The target is a Core-binding (CB) domain-containing protein from Pseudomonadota.

Target sequence: MDSLSPRPRLRDQFRAVIRVNHYSIRTEKSYWYWIRYFIRFNKLRHPLELGPAEVNTFLSWLATDRQVAAATQNLALNAIVFLYSRVLEQPLGDIGDTIRVNAGIAYAHRSHEHY

Starting minibinder: DDDDDEYDEAIFTILELMVKYGFSKKDNKALLKLAKKIKNAKDDDERFDLLLELWELFFELKKKKKKKQ

Structure prediction before any mutation:
């Protein structure tokens, strides 16, 4: 009889799935960071209670309020999609239009243009 | 609000649902035991993991209650 909890934690389920798919340790840590952030953003509600609308709201908030880089927003999206499709096996439907970060829009170079 | 208030709100939400669904005394005891473990968690990572376990136990019990119908 195991002295450990018999119920696998979501973190352990995630780790098992990500390693079976041969992702790096760096990717594992990065994805878990964004998954945890997403859940906390949604007031610690379980991901099975959340859906495409909550994902869209979170990603849009990253772009508008946190102003993260486009690569960072894409990383967060990839982590969340992985959670739902591969770990929970409840693929997200149409997420809809997400406000995306436009790479390189706000350049200091433009403020220095002289005629 | 600080982190403790956030977890307290989530736990209260689950406990309210526990009362609403009217689970057995045995099942309610299991939910309350897990809620107590959250309060005694050694760090925030453990607390986060245990809270998700509490949700998952609730979903399992909710499914059992529906099959009674």
């Amino acid at each position: 009889m195991d002295s450990l909890s018999p119920r696998p934690r979501l973190r352990d389920q995630f780790r098992a799935v990500i390693r079976v798919n041969h992702y790096s340790i760096r990717t594992e840590k990065s994805y878990w960071y964004w998954i945890r952030y997403f859940i906390r953003f949604n007031k610690l509600r379980h991901p099975l209670e959340l859906g495409p609308a909550e994902v869209n709201t979170f990603l849009s908030w990253l772009a508008t309020d946190r102003q993260v880089a486009a690569a960072t927003q894409n990383l967060a999206l990839n982590a969340i999609v992985f959670l739902y499709s591969r770990v929970l096996e409840q693929p997200l439907g149409d997420i809809g239009d997400t406000i995306r970060v436009n790479a390189g829009i706000a350049y200091a170079h433009r403020s220095h243009e002289h005629y | 609000d600080d982190d403790d208030d956030e977890y307290d709100e989530a736990i209260f939400t689950i406990l309210e649902l526990m009362v609403k669904y009217g689970f057995s005394k045995k099942d309610n005891k299991a939910l309350l035991k897990l809620a107590k473990k959250i309060k005694n968690a050694k760090d925030d990572d453990e607390r986060f993991d245990l809270l998700l376990e509490l949700w998952e136990l609730f979903f399992e019990l909710k499914k059992k209650k529906k099959k009674k119908q």

All structures and binding effects here are computed rather than measured, so they could be mistaken.

## Round 1: L51M, L52M, L54A, E56K

Going by the prediction, L51M, L52M, L54A and E56K together probably impair binding. All sit in binder helix 3. Glu56 hydrogen-bonds to target His46, while Lys56 reaches the backbone of target Pro8 instead. Met52 also leaves His46, Met51 only grazes target Leu44, and position 54 has no steady contact either way. Losing hold of His46 may be the cost, but no single substitution can be blamed. The starting design stays.

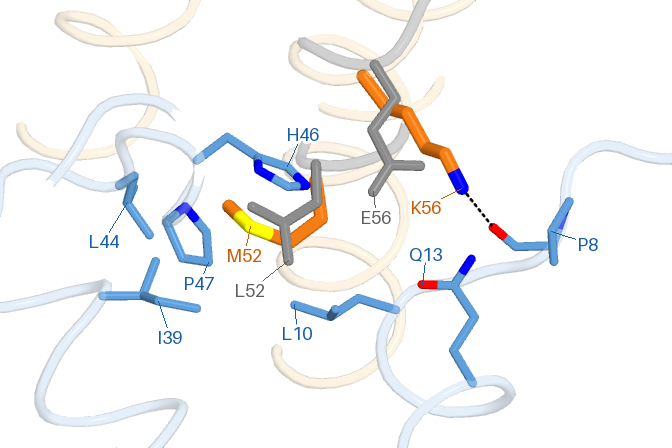
L52M and E56K near target Pro8, Leu10, Ile39 and His46, with old side chains gray, new ones orange and target residues blue. Only one of the repeated predictions is pictured each time, with dashes for its possible hydrogen bonds; a bond that most other predictions lack is treated as absent in the text.

## Round 2: L52V

With L52V in place, predicted binding is much weaker than for the best design so far. Binder Leu52 nestles against target Leu10, Ile39 and His46. Valine, a carbon shorter, reaches only Leu10, and binder Glu53 stops leaning on target Arg9. In this sequence context, the smaller side chain seems to leave the patch underfilled.

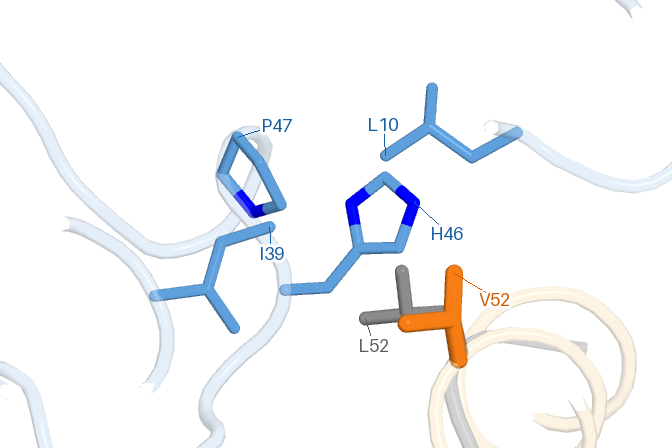
L52V beside target Leu10, Ile39 and His46.

## Round 3: L52K

The L52K variant's modelled grip on the target is far looser than before. It has no reliable placement, so there are no new contacts to read. A likely explanation is that lysine brings a charge to the greasy surface of target Leu10 and Ile39, where shedding its water is costly.

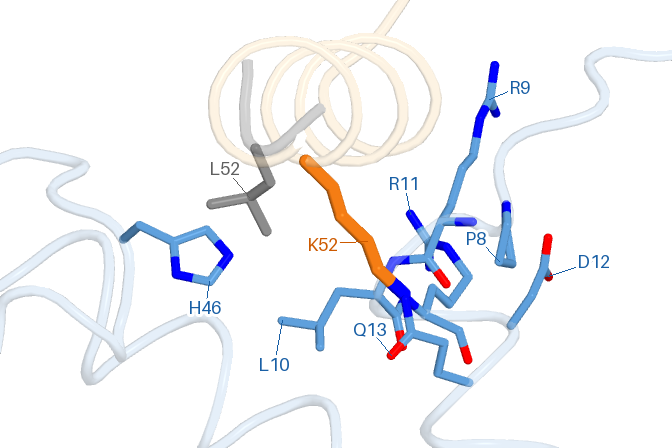
L52K laid onto the earlier design's pose, near target Arg9, Leu10 and His46.

## Round 4: L51M

L51M probably makes no real difference to computed binding. Methionine rests against target Leu44 as leucine does, though binder Phe59 loses touch with target Leu48. Either nonpolar side chain appears to serve here, and the substitution is not carried forward.

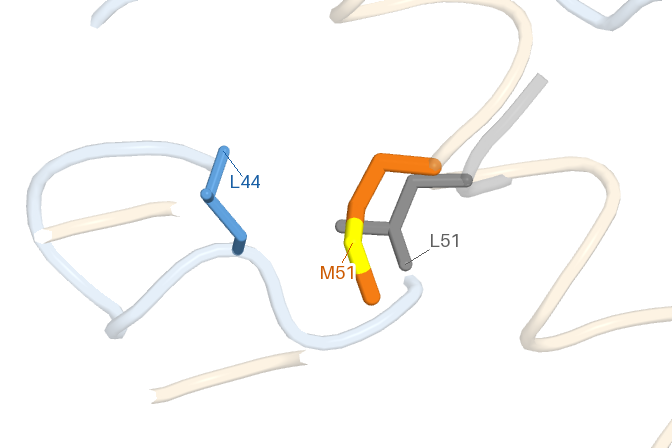
L51M next to target Leu44.

## Round 5: D3F, E6Y, E46Q, F59Y

With D3F, E6Y, E46Q and F59Y in place, binding is expected to be much weaker. Binder Asp3 and Glu6 give up salt bridges to target Arg40, and Glu46 gives up its bridge to target Arg9, as does the unchanged Asp49. The new rings do find partners: Phe3 meets target Tyr37, Arg40 and Phe41, Tyr6 meets target Lys43 and Leu44, and Tyr59 hydrogen-bonds to target Glu49 while leaving Leu48. Removing so much charge pairing at once may outweigh those gains.

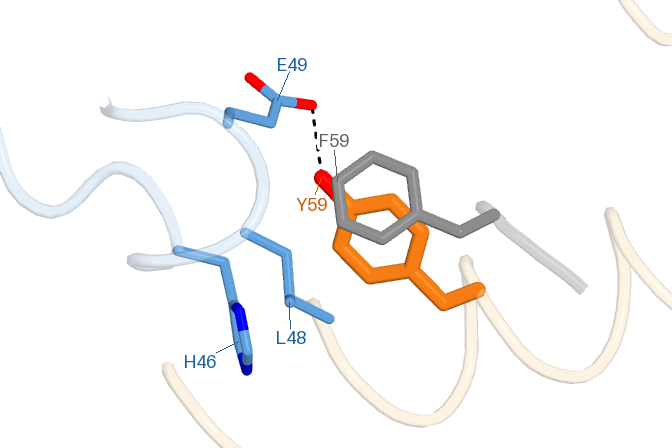
F59Y among target His46, Leu48 and Glu49.

## Round 6: E6Q, F48W, W55Y, E60F

The variant carrying E6Q, F48W, W55Y and E60F has a far looser predicted grip, and no dependable bound structure. In the starting design, Phe48 lies among target Trp32, Arg36, Ile39, Arg40 and Leu44, while Trp55 lies along target Arg45 and His46. Resizing both rings could spoil the fit, but their effect can't be separated from removing the binder's acids at 6 and 60.

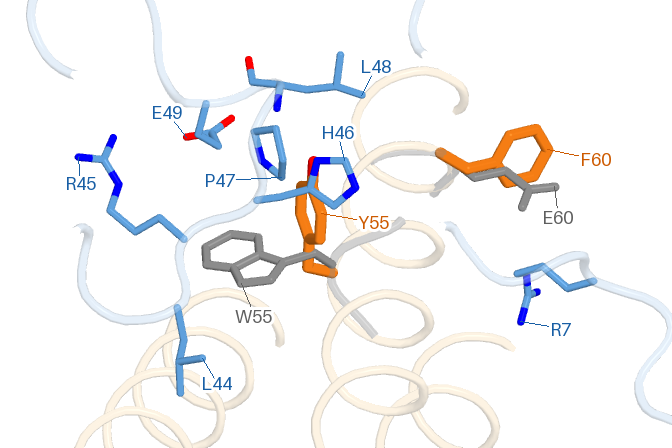
W55Y and E60F overlaid on the earlier pose, with target Arg7, Leu44, Arg45 and His46.

## Round 7: F48D

F48D probably impairs binding severely, according to the model, which can't place the variant with confidence. The binder's Phe48 ring covers both hydrophobic target residues and the side chains of target Arg36 and Arg40. An acid might look attractive near two arginines, but the result suggests this spot needs broad nonpolar contact.

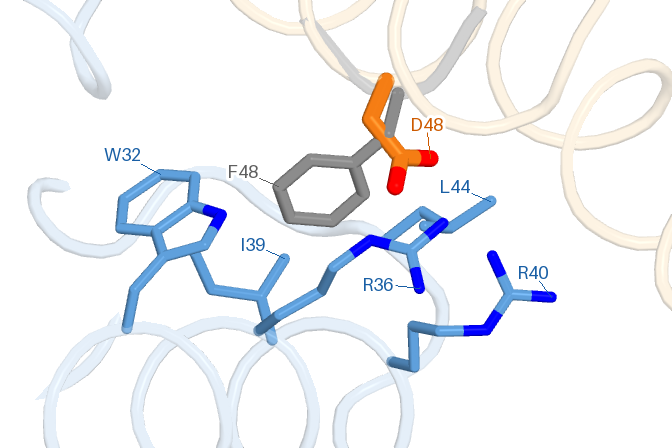
F48D set on the earlier pose, among target Trp32, Arg36, Ile39, Arg40 and Leu44.

## Round 8: W55D

With W55D in place, computed binding is far weaker than for the best design so far. Besides lying against target Arg45 and His46, binder Trp55 hydrogen-bonds to the backbone of target Leu44. Aspartate has neither the flat surface nor the ring NH donor, which may be why no convincing complex emerges.

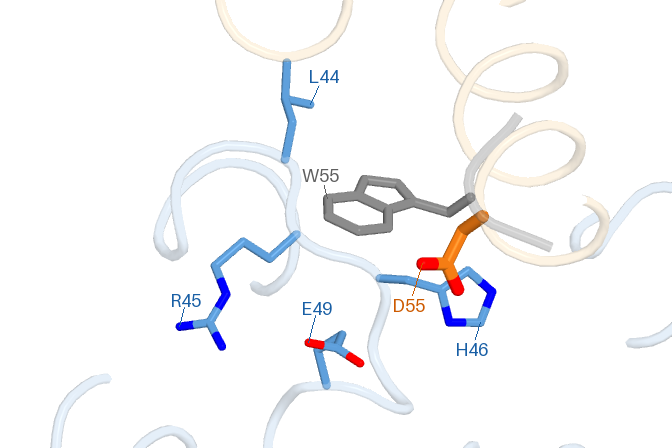
W55D superimposed on the earlier pose, by target Leu44, Arg45, His46 and Glu49.

## Round 9: W55N

The W55N variant's predicted hold is also much looser, and its position on the target is uncertain. Asparagine is neutral and can donate a hydrogen bond, so aspartate's charge is unlikely to be the whole problem at binder position 55. Both results point to the loss of tryptophan's large ring.

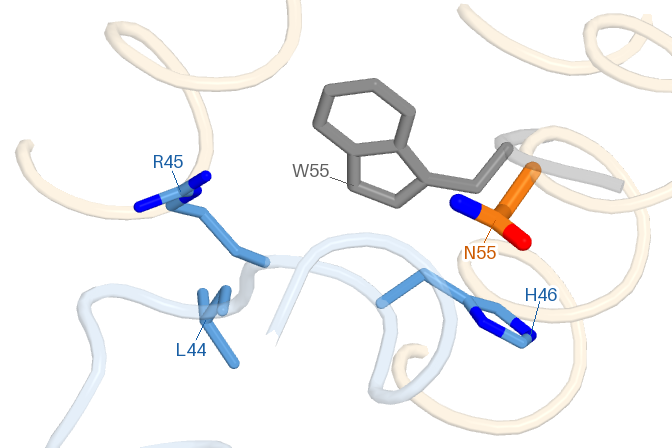
W55N on the earlier pose, beside target Leu44, Arg45 and His46.

## Round 10: E6F, D44E, F48D, E53N

Combining E6F, D44E, F48D and E53N is predicted to impair binding badly, leaving no trustworthy arrangement to inspect. The set alters binder acids that pair with target Arg40, Arg36 and Arg9, and again removes the Phe48 ring. Since F48D is so damaging alone, this says little about the other three.

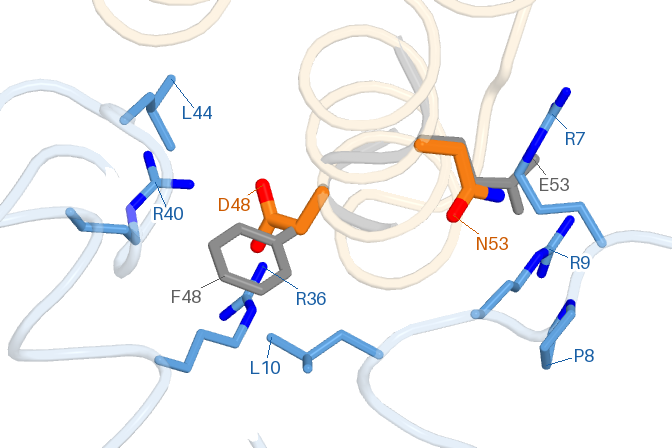
F48D and E53N mapped onto the earlier pose, near target Arg9, Arg36, Arg40 and Leu44.

## Round 11: E6L

With E6L in place, predicted binding is stronger than for the starting design. In binder helix 1, Glu6 forms a salt bridge with target Arg40 and touches Leu44. Leu6 instead lies against target Arg40, Lys43 and Leu44. Arginine and lysine have long hydrocarbon stems, and covering them plausibly repays the lost bridge, even though binder Tyr7 and Asp44 also lose polar links to Arg40. This becomes the best design so far.

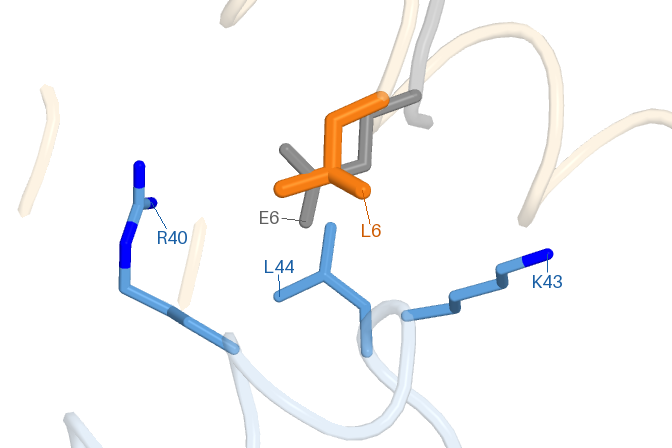
E6L against target Arg40, Lys43 and Leu44.

## Round 12: F59L

The F59L variant's modelled grip is tighter than before. Toward the end of binder helix 3, Leu59 meets the same target residues as Phe59: His46, Leu48 and Glu49. The contacts therefore don't explain the gain, though leucine's greater preference for helices might contribute. F59L is carried forward with E6L.

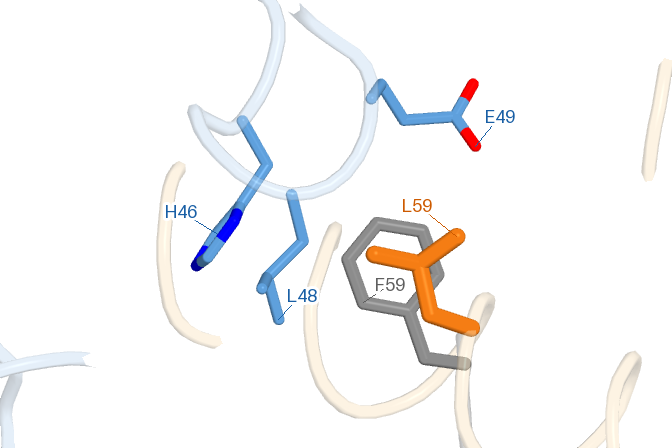
F59L beside target His46, Leu48 and Glu49.

## Round 13: L52R

L52R probably does major harm to binding in the model, and the variant finds no well-defined seat on the target. As with lysine, a long cation replaces the leucine facing target Leu10 and Ile39. Burying that charge, with target Arg9 and Arg11 nearby, is the likely difficulty.

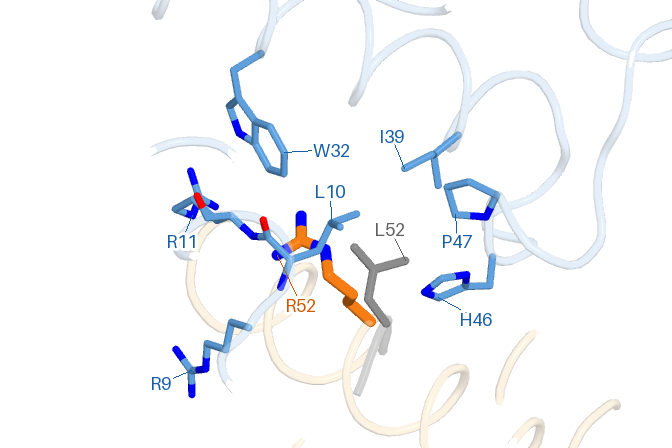
L52R placed on the earlier pose, near target Arg9, Leu10, Arg11 and Ile39.

## Round 14: D5K, L51M, L52V, K64R

With D5K, L51M, L52V and K64R in place, binding is computed to be stronger than for the best design so far. Binder positions 5 and 64 have no steady target contact before or after, Met51 keeps target Leu44, and Val52 again reaches only target Leu10. Elsewhere, binder Leu6 and Phe48 regain contact with target Arg40.

L52V alone is very costly in round 2, so context evidently matters. Its companions here, or the earlier E6L and F59L, may let the binder settle differently, but nothing isolates the cause. All four substitutions are kept.

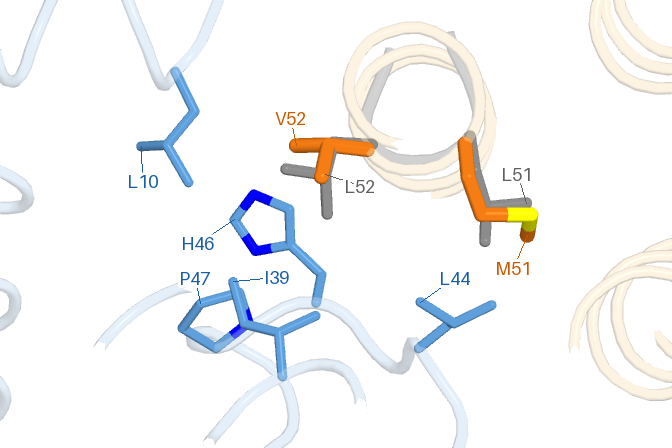
L52V and L51M with target Leu10, Ile39, Leu44 and His46.

## Round 15: D3M, D44E, M51Q, E56R

The variant with D3M, D44E, M51Q and E56R has a far looser predicted grip. Binder Glu56 now pairs with target Arg7 and hydrogen-bonds to His46. Arg56 loses both bonds and puts a like charge beside Arg7. Met3 touches target Arg40 without Asp3's salt bridge, Gln51 still meets target Leu44, and position 44 stays marginal. Binder Asp49 also loses its bridge to target Arg9, although Asp45 gains one to target Arg36. Poorer charge matching overall is a reasonable guess.

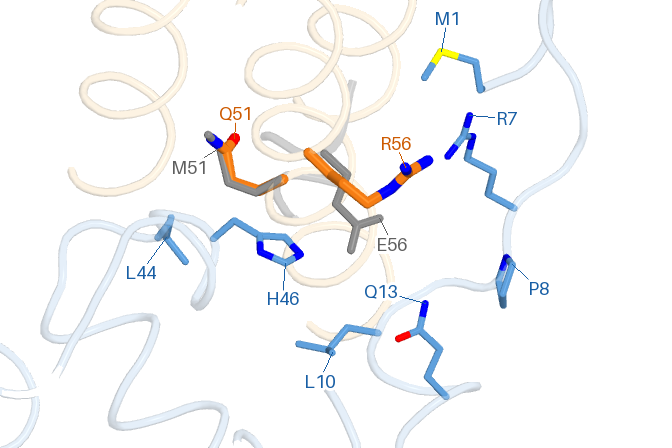
E56R and M51Q near target Arg7, Leu44 and His46.

## Round 16: R64N

R64N probably leaves modelled binding unchanged. Neither side chain has a lasting target contact from this spot near the binder's C-terminus. Binder Glu56 loses its bridge to target Arg7 at no clear cost, hinting that this pair is dispensable. Arg64 stays.

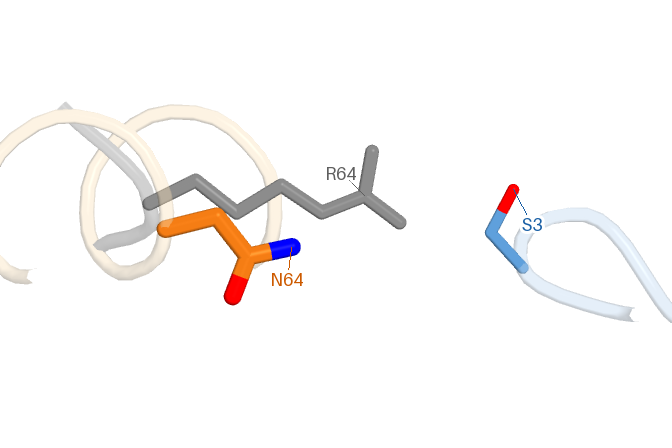
R64N with target Ser3.

## Round 17: L6T

With L6T in place, expected binding is weaker than for the best design so far. Binder Thr6 retains target Leu44 but no longer reaches Arg40 or Lys43, and a restored hydrogen bond from binder Tyr7 to Arg40 doesn't make up the difference. This supports the idea that leucine's nonpolar reach is what helps here.

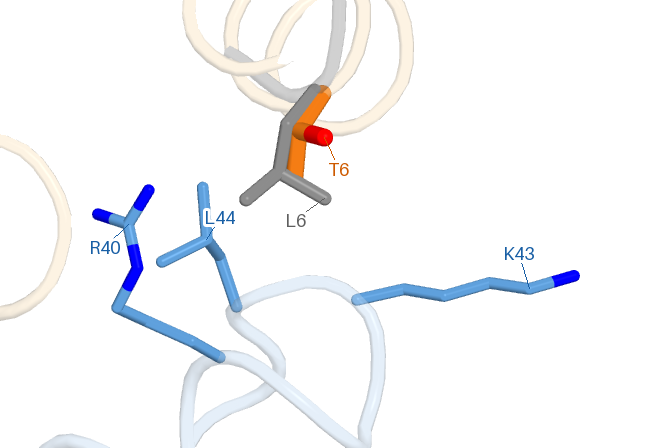
L6T facing target Arg40, Lys43 and Leu44.

## Round 18: L31A

The L31A variant's computed grip is no tighter or looser than before. Position 31 is in binder helix 2, where neither residue steadily touches the target, which likely explains the tolerance. Binder Leu6 does slip off target Arg40, without evident penalty. The substitution is not kept.

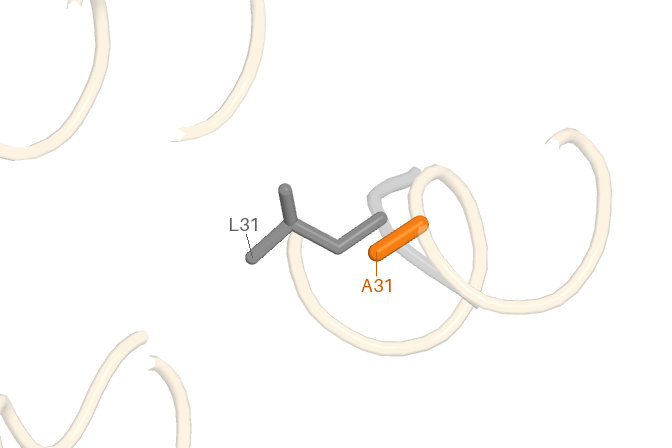
L31A, with no target residue close enough to draw.

## Round 19: L50A, E53Q, E56M, E60D

Together, L50A, E53Q, E56M and E60D probably make no difference to predicted binding. Ala50 loses only a glancing contact with target Arg9. Gln53 gives up a salt bridge to Arg9 but hydrogen-bonds to the backbone of target Arg7. Met56 trades glutamate's polar bonds for close contact with target Arg7, His46 and Leu48, while Asp60 forms a bridge to Arg7. Elsewhere, binder Glu46 loses its Arg9 bridge and Leu6 leaves target Lys43. Gains and losses may cancel, and the set is not adopted.

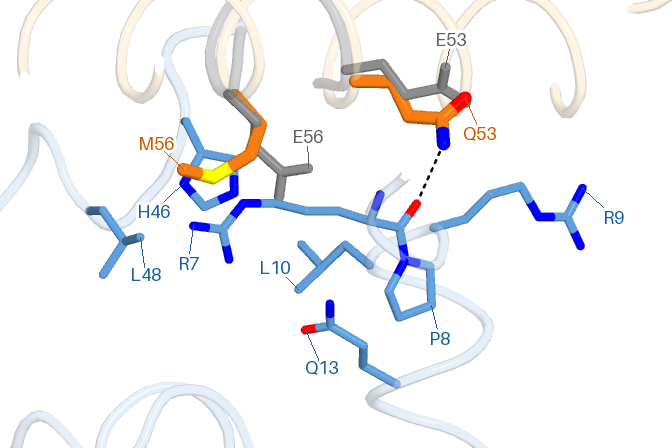
E56M and E53Q near target Arg7, Arg9, His46 and Leu48.

## What the predictions favor

The best design overall comes from round 14. It carries D5K, E6L, L51M, L52V, F59L and K64R, and is predicted to bind far better than the start, with a confidently modelled interface.

Final sequence: DDDDKLYDEAIFTILELMVKYGFSKKDNKALLKLAKKIKNAKDDDERFDLMVELWELFLELKKRKKKKQ

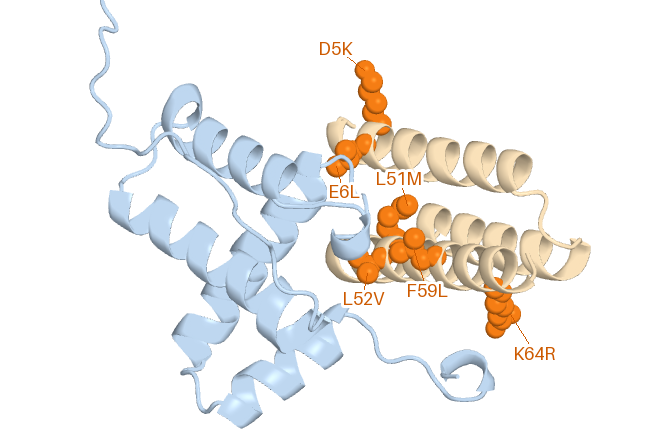
The whole final complex, with the target pale blue, the binder pale orange and side chains that differ from the start as orange spheres.

The predictions favor a binder whose helix 3 supplies two aromatic anchors: Phe48 against target Trp32, Arg36, Ile39, Arg40 and Leu44, and Trp55 along the target's Leu44 to His46 loop. Between them, position 52 needs a nonpolar side chain facing target Leu10. Leucine suits the starting sequence, while valine does well only alongside other changes. Leucine or methionine serves at binder position 51, and leucine is preferred to phenylalanine at 59. In helix 1, leucine at 6 outperforms glutamate and threonine, apparently by covering target Arg40, Lys43 and Leu44.

Around this core, the models favor acids facing the target's arginines: binder Asp3 with Arg40, binder Asp45, Glu46, Asp49 and Glu53 with Arg9 or Arg11, and binder Glu56 with Arg7. Some of these pairs can be traded for other contacts. The clearest things to avoid are small polar residues at binder positions 48 and 55, and a positive charge at 52. A positive charge at 56 and the removal of several acids without good replacement contacts also look risky, though that evidence comes only from combined substitutions.